How does a binder grip a surface that mixes oily side chains with charged ones? This site on a Myb-like domain-containing protein from Asteroideae sets leucine, valine and isoleucine among acidic residues on its helices, beside a proline-containing loop. A nanobody must cover the nonpolar parts while leaving the charges paired or wet.

Target: MASSSNWTWEQNKAFENSLVAYNNDPDRFQKIAKLLGKTVEDVKLHYQNLVDDVKAIEEGKVPLPNYKGGDAQECNKKK

Starting nanobody: EVQLVESGGGVVQPGGSLRLSCAASGFTLGALIAYWYRQAAGIERELIAAITFLGKTFYVDSVKGRFTISRDNSENTMYLQMNSLRAEDTGLYYCARQEYGSRLRDRNALYIWGQGTLVTVSS

Co-folded model of the target and the binder:
């Protein structure tokens, strides 16, 4: 099942930066959609997923990122 | 190349205050969720505070009312103001952010971590 929700690393980088850059812009979703070549609907859904995740953490429904093993900083071997 | 660098740790008396900084380079801190963790000797890292891109803040009960997380997007820097410090607050303090495109529900999400800054609360 193919989905229009596939977001590349570059698209997510641009999305995240644009959320900050357009924080108070009433046309922010239109601008982000144009920047990424996505529909406004796709951008709004991506944003809503983020908001839903934040709410789930706030309500305790999603585990806090408590990385077991405490080895997150070593997950990349020496470059 | 992405980096997080914590600073502002030090030695402080019980009841004292410290302000920690977390400076990001190579990516923006202001998106998604940014976190402060701490690690006392012999204990796994624990989440203590978080701030979302909307500015909503979260605290664990042990620091609620004493610690304040904040962010300055123009400096790409996050802060942790720690007041009324106690001996049990001693530890290494880390900031962290999820890698680009990570979902909070994605158990395989990668995180970007700093090196840590040491806070010692001693009488």
């Amino acid at each position: 099942m193919a989905s229009s929700s596939n977001w590349t690393w570059e698209q997510n980088k641009a999305f995240e930066n644009s959320l900050v850059a357009y924080n108070n812009d009433p046309d922010r979703f239109q601008k982000i959609a144009k920047l990424l070549g996505k529909t406004v609907e796709d951008v709004k859904l991506h944003y809503q997923n983020l908001v839903d995740d934040v709410k789930a953490i706030e309500e305790g429904k999603v585990p806090l990122p408590n990385y077991k093993g405490g080895d997150a900083q070593e997950c990349n071997k020496k470059k | 190349e992405v980096q997080l660098v914590e600073s502002g740790g030090g030695v402080v008396q019980p009841g004292g205050s410290l302000r920690l900084s977390c400076a990001a380079s190579g990516f923006t801190l202001g998106a998604l969720i940014a976190y402060w963790y701490r690690q006392a000797a012999g204990i796994e890292r624990e989440l203590i505070a978080a701030i979302t891109f909307l500015g909503k803040t979260f605290y664990v009960d042990s620091v609620k009312g004493r610690f304040t997380i904040s962010r300055d997007n123009s400096e790409n820097t996050m802060y942790l103001q720690m007041n009324s410090l106690r001996a049990e607050d001693t530890g290494l303090y880390y900031c962290a952010r999820q890698e680009y495109g990570s979902r909070l529900r994605d158990r395989n999400a990668l995180y970007i971590w700093g090196q840590g800054t040491l806070v010692t609360v001693s009488s």

All structures and binding outcomes here are computed predictions, not measurements. Each swap is made on the incumbent, the best design so far, and numbering runs sequentially along each chain rather than by antibody convention.

## Trial 1: Tyr35Trp

In the binder's CDR1, Tyr35 rests on target Pro65. Does Tyr35Trp gain or lose predicted affinity?

Prediction: Neither. Tryptophan meets target Ile57 and Val62 instead, apparently trading one nonpolar contact for another.

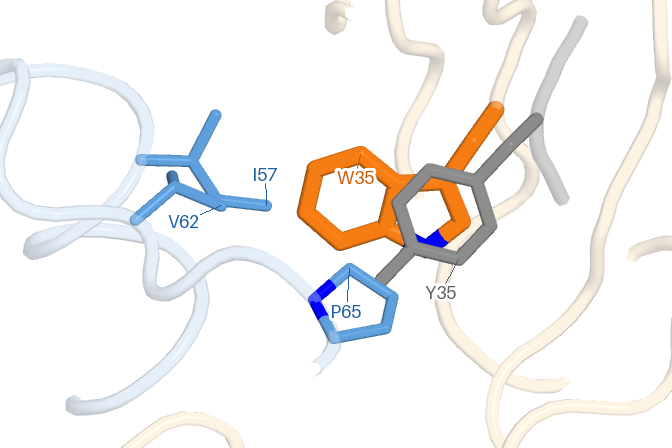
Tyr35Trp, with the old side chain gray, the new one orange, and target Ile57, Val62 and Pro65 blue. These views use one predicted model apiece and draw its polar contacts as dashes; the description keeps to bonds found in a majority of the models.

## Trial 2: Phe53Leu

CDR2's Phe53 lies against target Tyr47 and Leu50. How does Phe53Leu affect modelled binding?

Prediction: Hardly at all. Leucine only grazes target Leu50 and Val54, but new hydrogen bonds elsewhere may compensate.

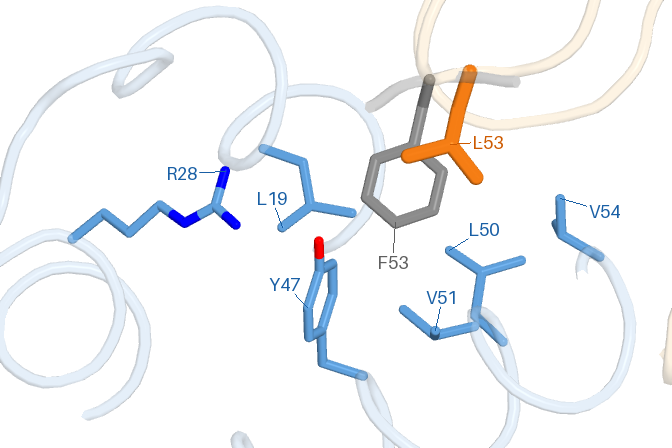
Phe53Leu beside target Tyr47, Leu50 and Val54.

## Trial 3: Phe58Ile

CDR2's Phe58 touches target Glu58. Is Phe58Ile harmful or helpful to the modelled complex?

Prediction: Roughly neutral. Isoleucine settles against target Leu64, suggesting that an aliphatic group can serve here too.

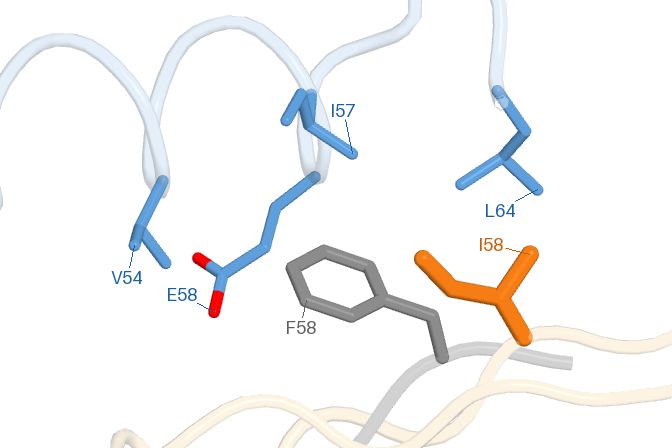
Phe58Ile beside target Glu58 and Leu64.

## Trial 4: Ala31Ser

CDR1's Ala31 sits against target Glu16. Going by predicted binding, would you welcome or regret Ala31Ser?

Prediction: Neither. Serine adds a hydrogen bond to that glutamate, perhaps only repaying the cost of shedding water.

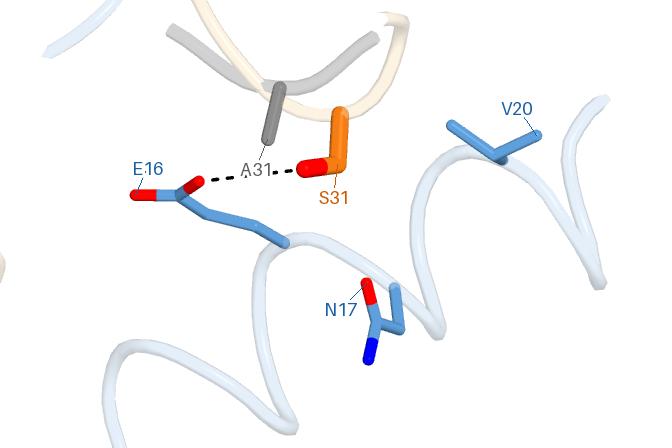
Ala31Ser with target Glu16, Asn17 and Val20.

## Trial 5: Glu99Arg

CDR3's Glu99 hydrogen-bonds to target Trp9. Does Glu99Arg raise or lower computed affinity?

Prediction: It stays level. Arginine merely brushes the tryptophan, so neither the bond nor the negative charge seems essential.

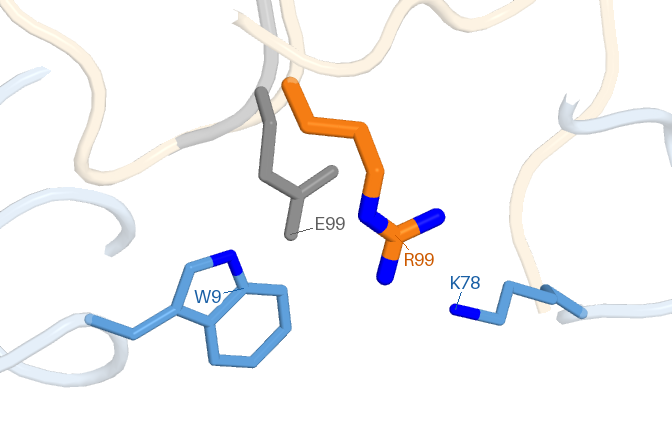
Glu99Arg with target Trp9 and Lys78.

## Trial 6: Ala31Pro

Binder Ala31 offers target Glu16 just a methyl group. What does Ala31Pro do to expected binding?

Prediction: Very little. Proline reaches target Glu16, Leu19 and Leu50, but binder Leu32, Ile33 and Phe53 give up contacts, possibly cancelling the benefit.

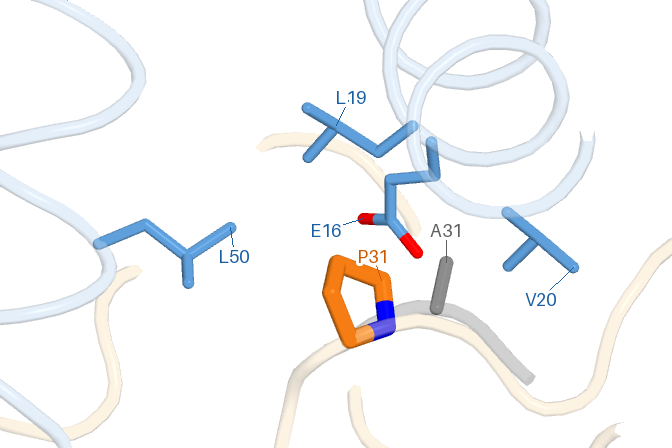
Ala31Pro with target Glu16, Leu19 and Leu50.

## Trial 7: Phe53Ile

Binder Phe53 leans its ring on target Tyr47 and Leu50. Does Phe53Ile help or harm the modelled complex?

Prediction: Neither. Isoleucine finds no lasting contact. As with leucine, the ring appears dispensable, perhaps because other CDR2 residues pick up contacts.

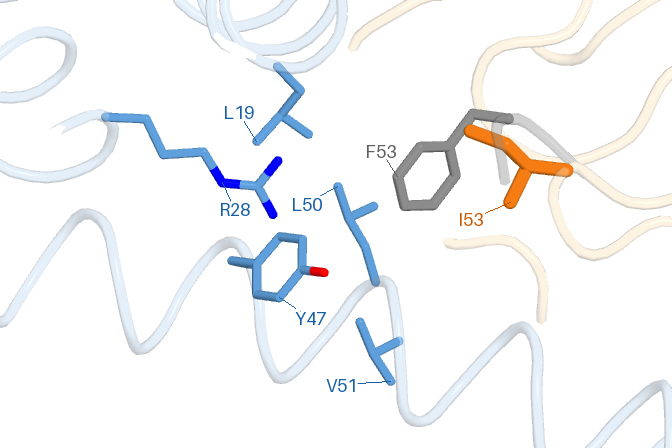
Phe53Ile with target Tyr47 and Leu50.

## Trial 8: Leu32Tyr

CDR1's Leu32 nestles against target Glu16 and Leu50. Would you welcome or regret ordering Leu32Tyr?

Prediction: Probably regret it, as computed binding worsens. No reliable pose emerges, so crowding by the rigid ring is only a possible explanation.

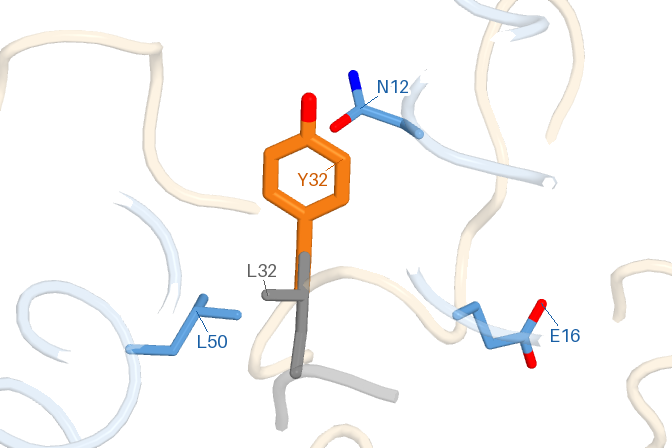
Leu32Tyr with target Asn12, Glu16 and Leu50.

## Trial 9: Tyr100Asp

CDR3's Tyr100 spreads over target Trp9, Asn12, Lys13 and Glu16. Does Tyr100Asp gain or lose predicted affinity?

Prediction: It loses, and its placement is uncertain. Aspartate plausibly sacrifices nonpolar packing while bringing a like charge near target Glu16.

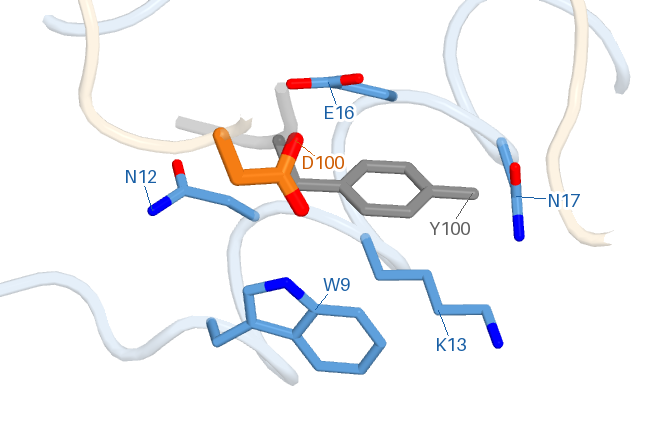
Tyr100Asp laid onto the earlier design's pose, with target Trp9, Lys13 and Glu16.

## Trial 10: Leu54Phe

CDR2's Leu54 only skims target Tyr47. How does Leu54Phe affect modelled binding?

Prediction: Positively, and this variant replaces the starting design as incumbent. Phenylalanine covers target Val51, Val54, Lys55 and Glu58. Its broad ring probably suits the valines and the hydrocarbon stems of their charged neighbours.

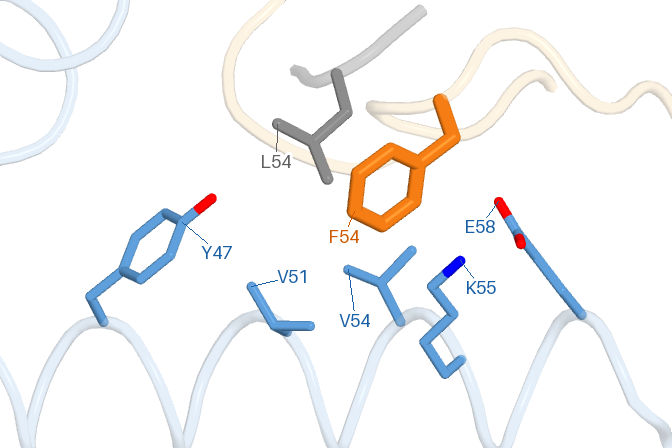
Leu54Phe with target Val51, Val54, Lys55 and Glu58.

## Trial 11: Leu32Met

Binder Leu32 still meets target Glu16 and Leu50. Is Leu32Met harmful or helpful to the modelled complex?

Prediction: About neutral. Methionine retains only the glutamate contact; its flexible chain presumably adapts to the available space.

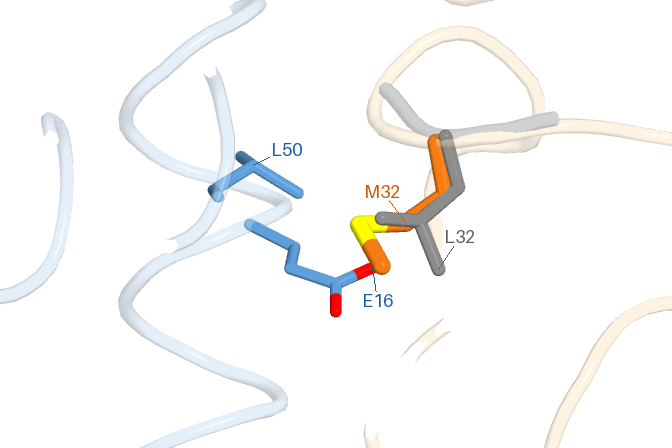
Leu32Met beside target Glu16 and Leu50.

## Trial 12: Leu32Trp

Leu32Trp puts an indole where the binder's leucine touches target Glu16 and Leu50. Would you welcome or regret it?

Prediction: Likely regret it, since expected binding weakens. The pose is unresolved, but the parallel with tyrosine suggests little room for aromatic rings.

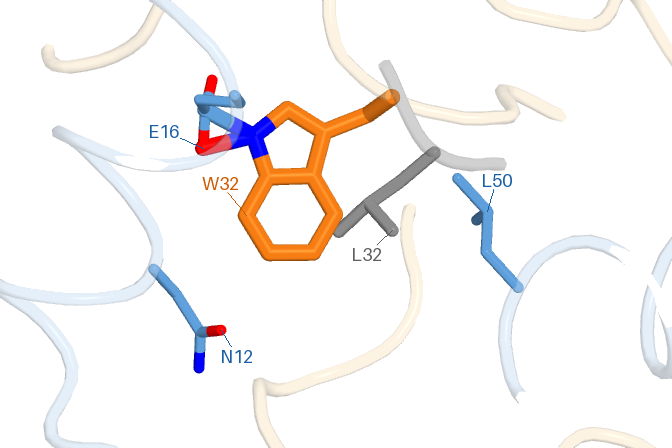
Leu32Trp with target Asn12, Glu16 and Leu50.

## Trial 13: Phe27Ile

CDR1's Phe27 scarcely reaches target Asn17. Does Phe27Ile raise or lower computed affinity?

Prediction: It raises it, and the swap joins Phe54 in the incumbent. Isoleucine's own contact is equally faint and does not explain the gain. Binder Tyr100 now hydrogen-bonds to target Asn17 and binder Asn73 meets target Val20, so the effect may be indirect.

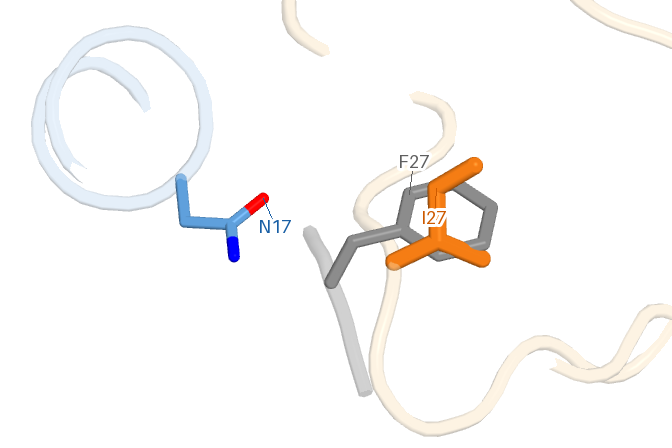
Phe27Ile near target Asn17.

## Trial 14: Glu99Thr

Binder Glu99 now both touches and hydrogen-bonds to target Trp9. What does Glu99Thr do to expected binding?

Prediction: Essentially nothing. Threonine preserves the hydrogen bond, again suggesting that the charge is optional.

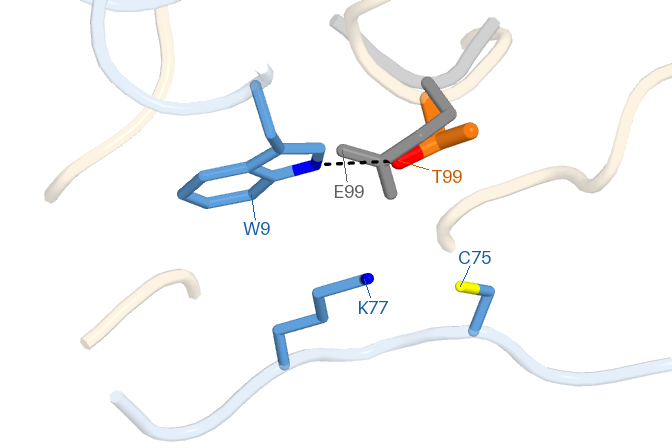
Glu99Thr with target Trp9, Cys75 and Lys77.

## Trial 15: Tyr100Pro

Binder Tyr100 contacts target Trp9, Asn12, Lys13 and Glu16, and hydrogen-bonds to Asn17. Does Tyr100Pro help or harm the modelled complex?

Prediction: It helps greatly and enters the incumbent. Proline keeps only target Trp9, Asn12 and Lys13, while CDR1 gains contacts with target Glu16, Asn17 and Pro65. Proline may hold CDR3 in a favorable shape and, unlike aspartate, it offers a nonpolar face.

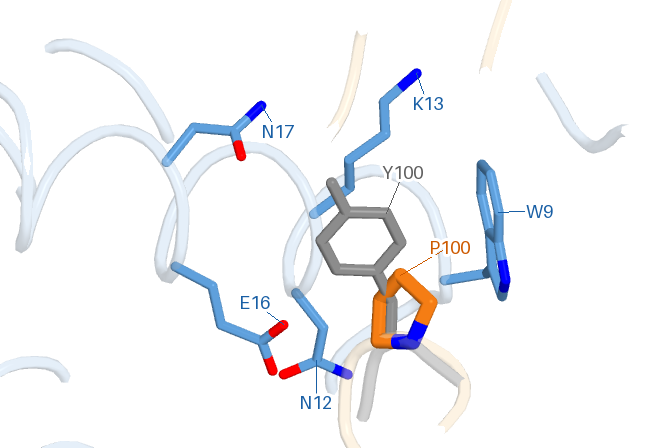
Tyr100Pro with target Trp9, Asn12 and Lys13.

## Trial 16: Tyr111Ser

CDR3's Tyr111 lies against target Tyr67. Would you welcome or regret ordering Tyr111Ser?

Prediction: Probably regret it, because computed binding declines. Serine makes no persistent contact, and binder Ile33 lets go of target Leu64 and Pro65. New contacts elsewhere apparently cannot replace this packing on the target's loop.

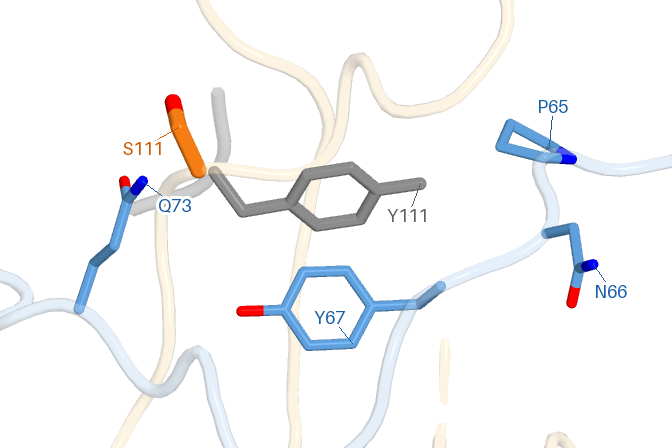
Tyr111Ser with target Pro65, Asn66 and Tyr67.

## Trial 17: Tyr35Glu

Binder Tyr35 still rests on target Pro65. Does Tyr35Glu gain or lose predicted affinity?

Prediction: Neither, so the incumbent stands. Glutamate touches the same proline, suggesting that this contact needs no ring.

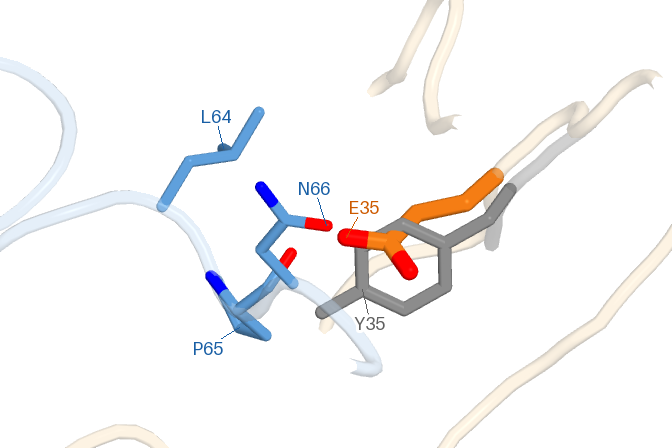
Tyr35Glu with target Leu64, Pro65 and Asn66.

## What the target wants

The best design carries Phe27Ile, Leu54Phe and Tyr100Pro, and is predicted to bind far better than the start.

Final nanobody: EVQLVESGGGVVQPGGSLRLSCAASGITLGALIAYWYRQAAGIERELIAAITFFGKTFYVDSVKGRFTISRDNSENTMYLQMNSLRAEDTGLYYCARQEPGSRLRDRNALYIWGQGTLVTVSS

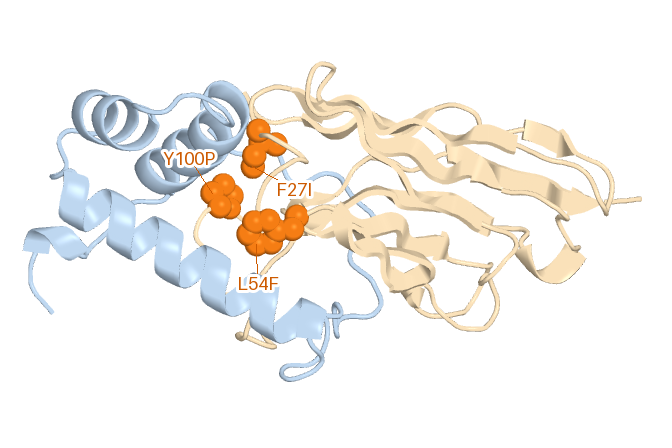
The final complex, with the target pale blue, the binder pale orange, and the Phe27Ile, Leu54Phe and Tyr100Pro side chains as orange spheres.

The predictions favor nonpolar side chains shaped to their surroundings. On the binder, that means phenylalanine at 54 over the target's valines, compact proline at 100 beside target Trp9, leucine or methionine at 32, and tyrosine at 111 against target Tyr67. Isoleucine is preferred to phenylalanine at 27, seemingly for indirect reasons.

In the final model, binder Arg97 pairs with target Glu16, and binder Arg103 and Arg105 with target Asp53, though no swap tests these salt bridges. Binder positions 31, 35, 53, 58 and 99 tolerate the swaps tried without benefiting. The predictions argue against aromatic bulk at 32, aspartate at 100, and shrinking 111 to serine.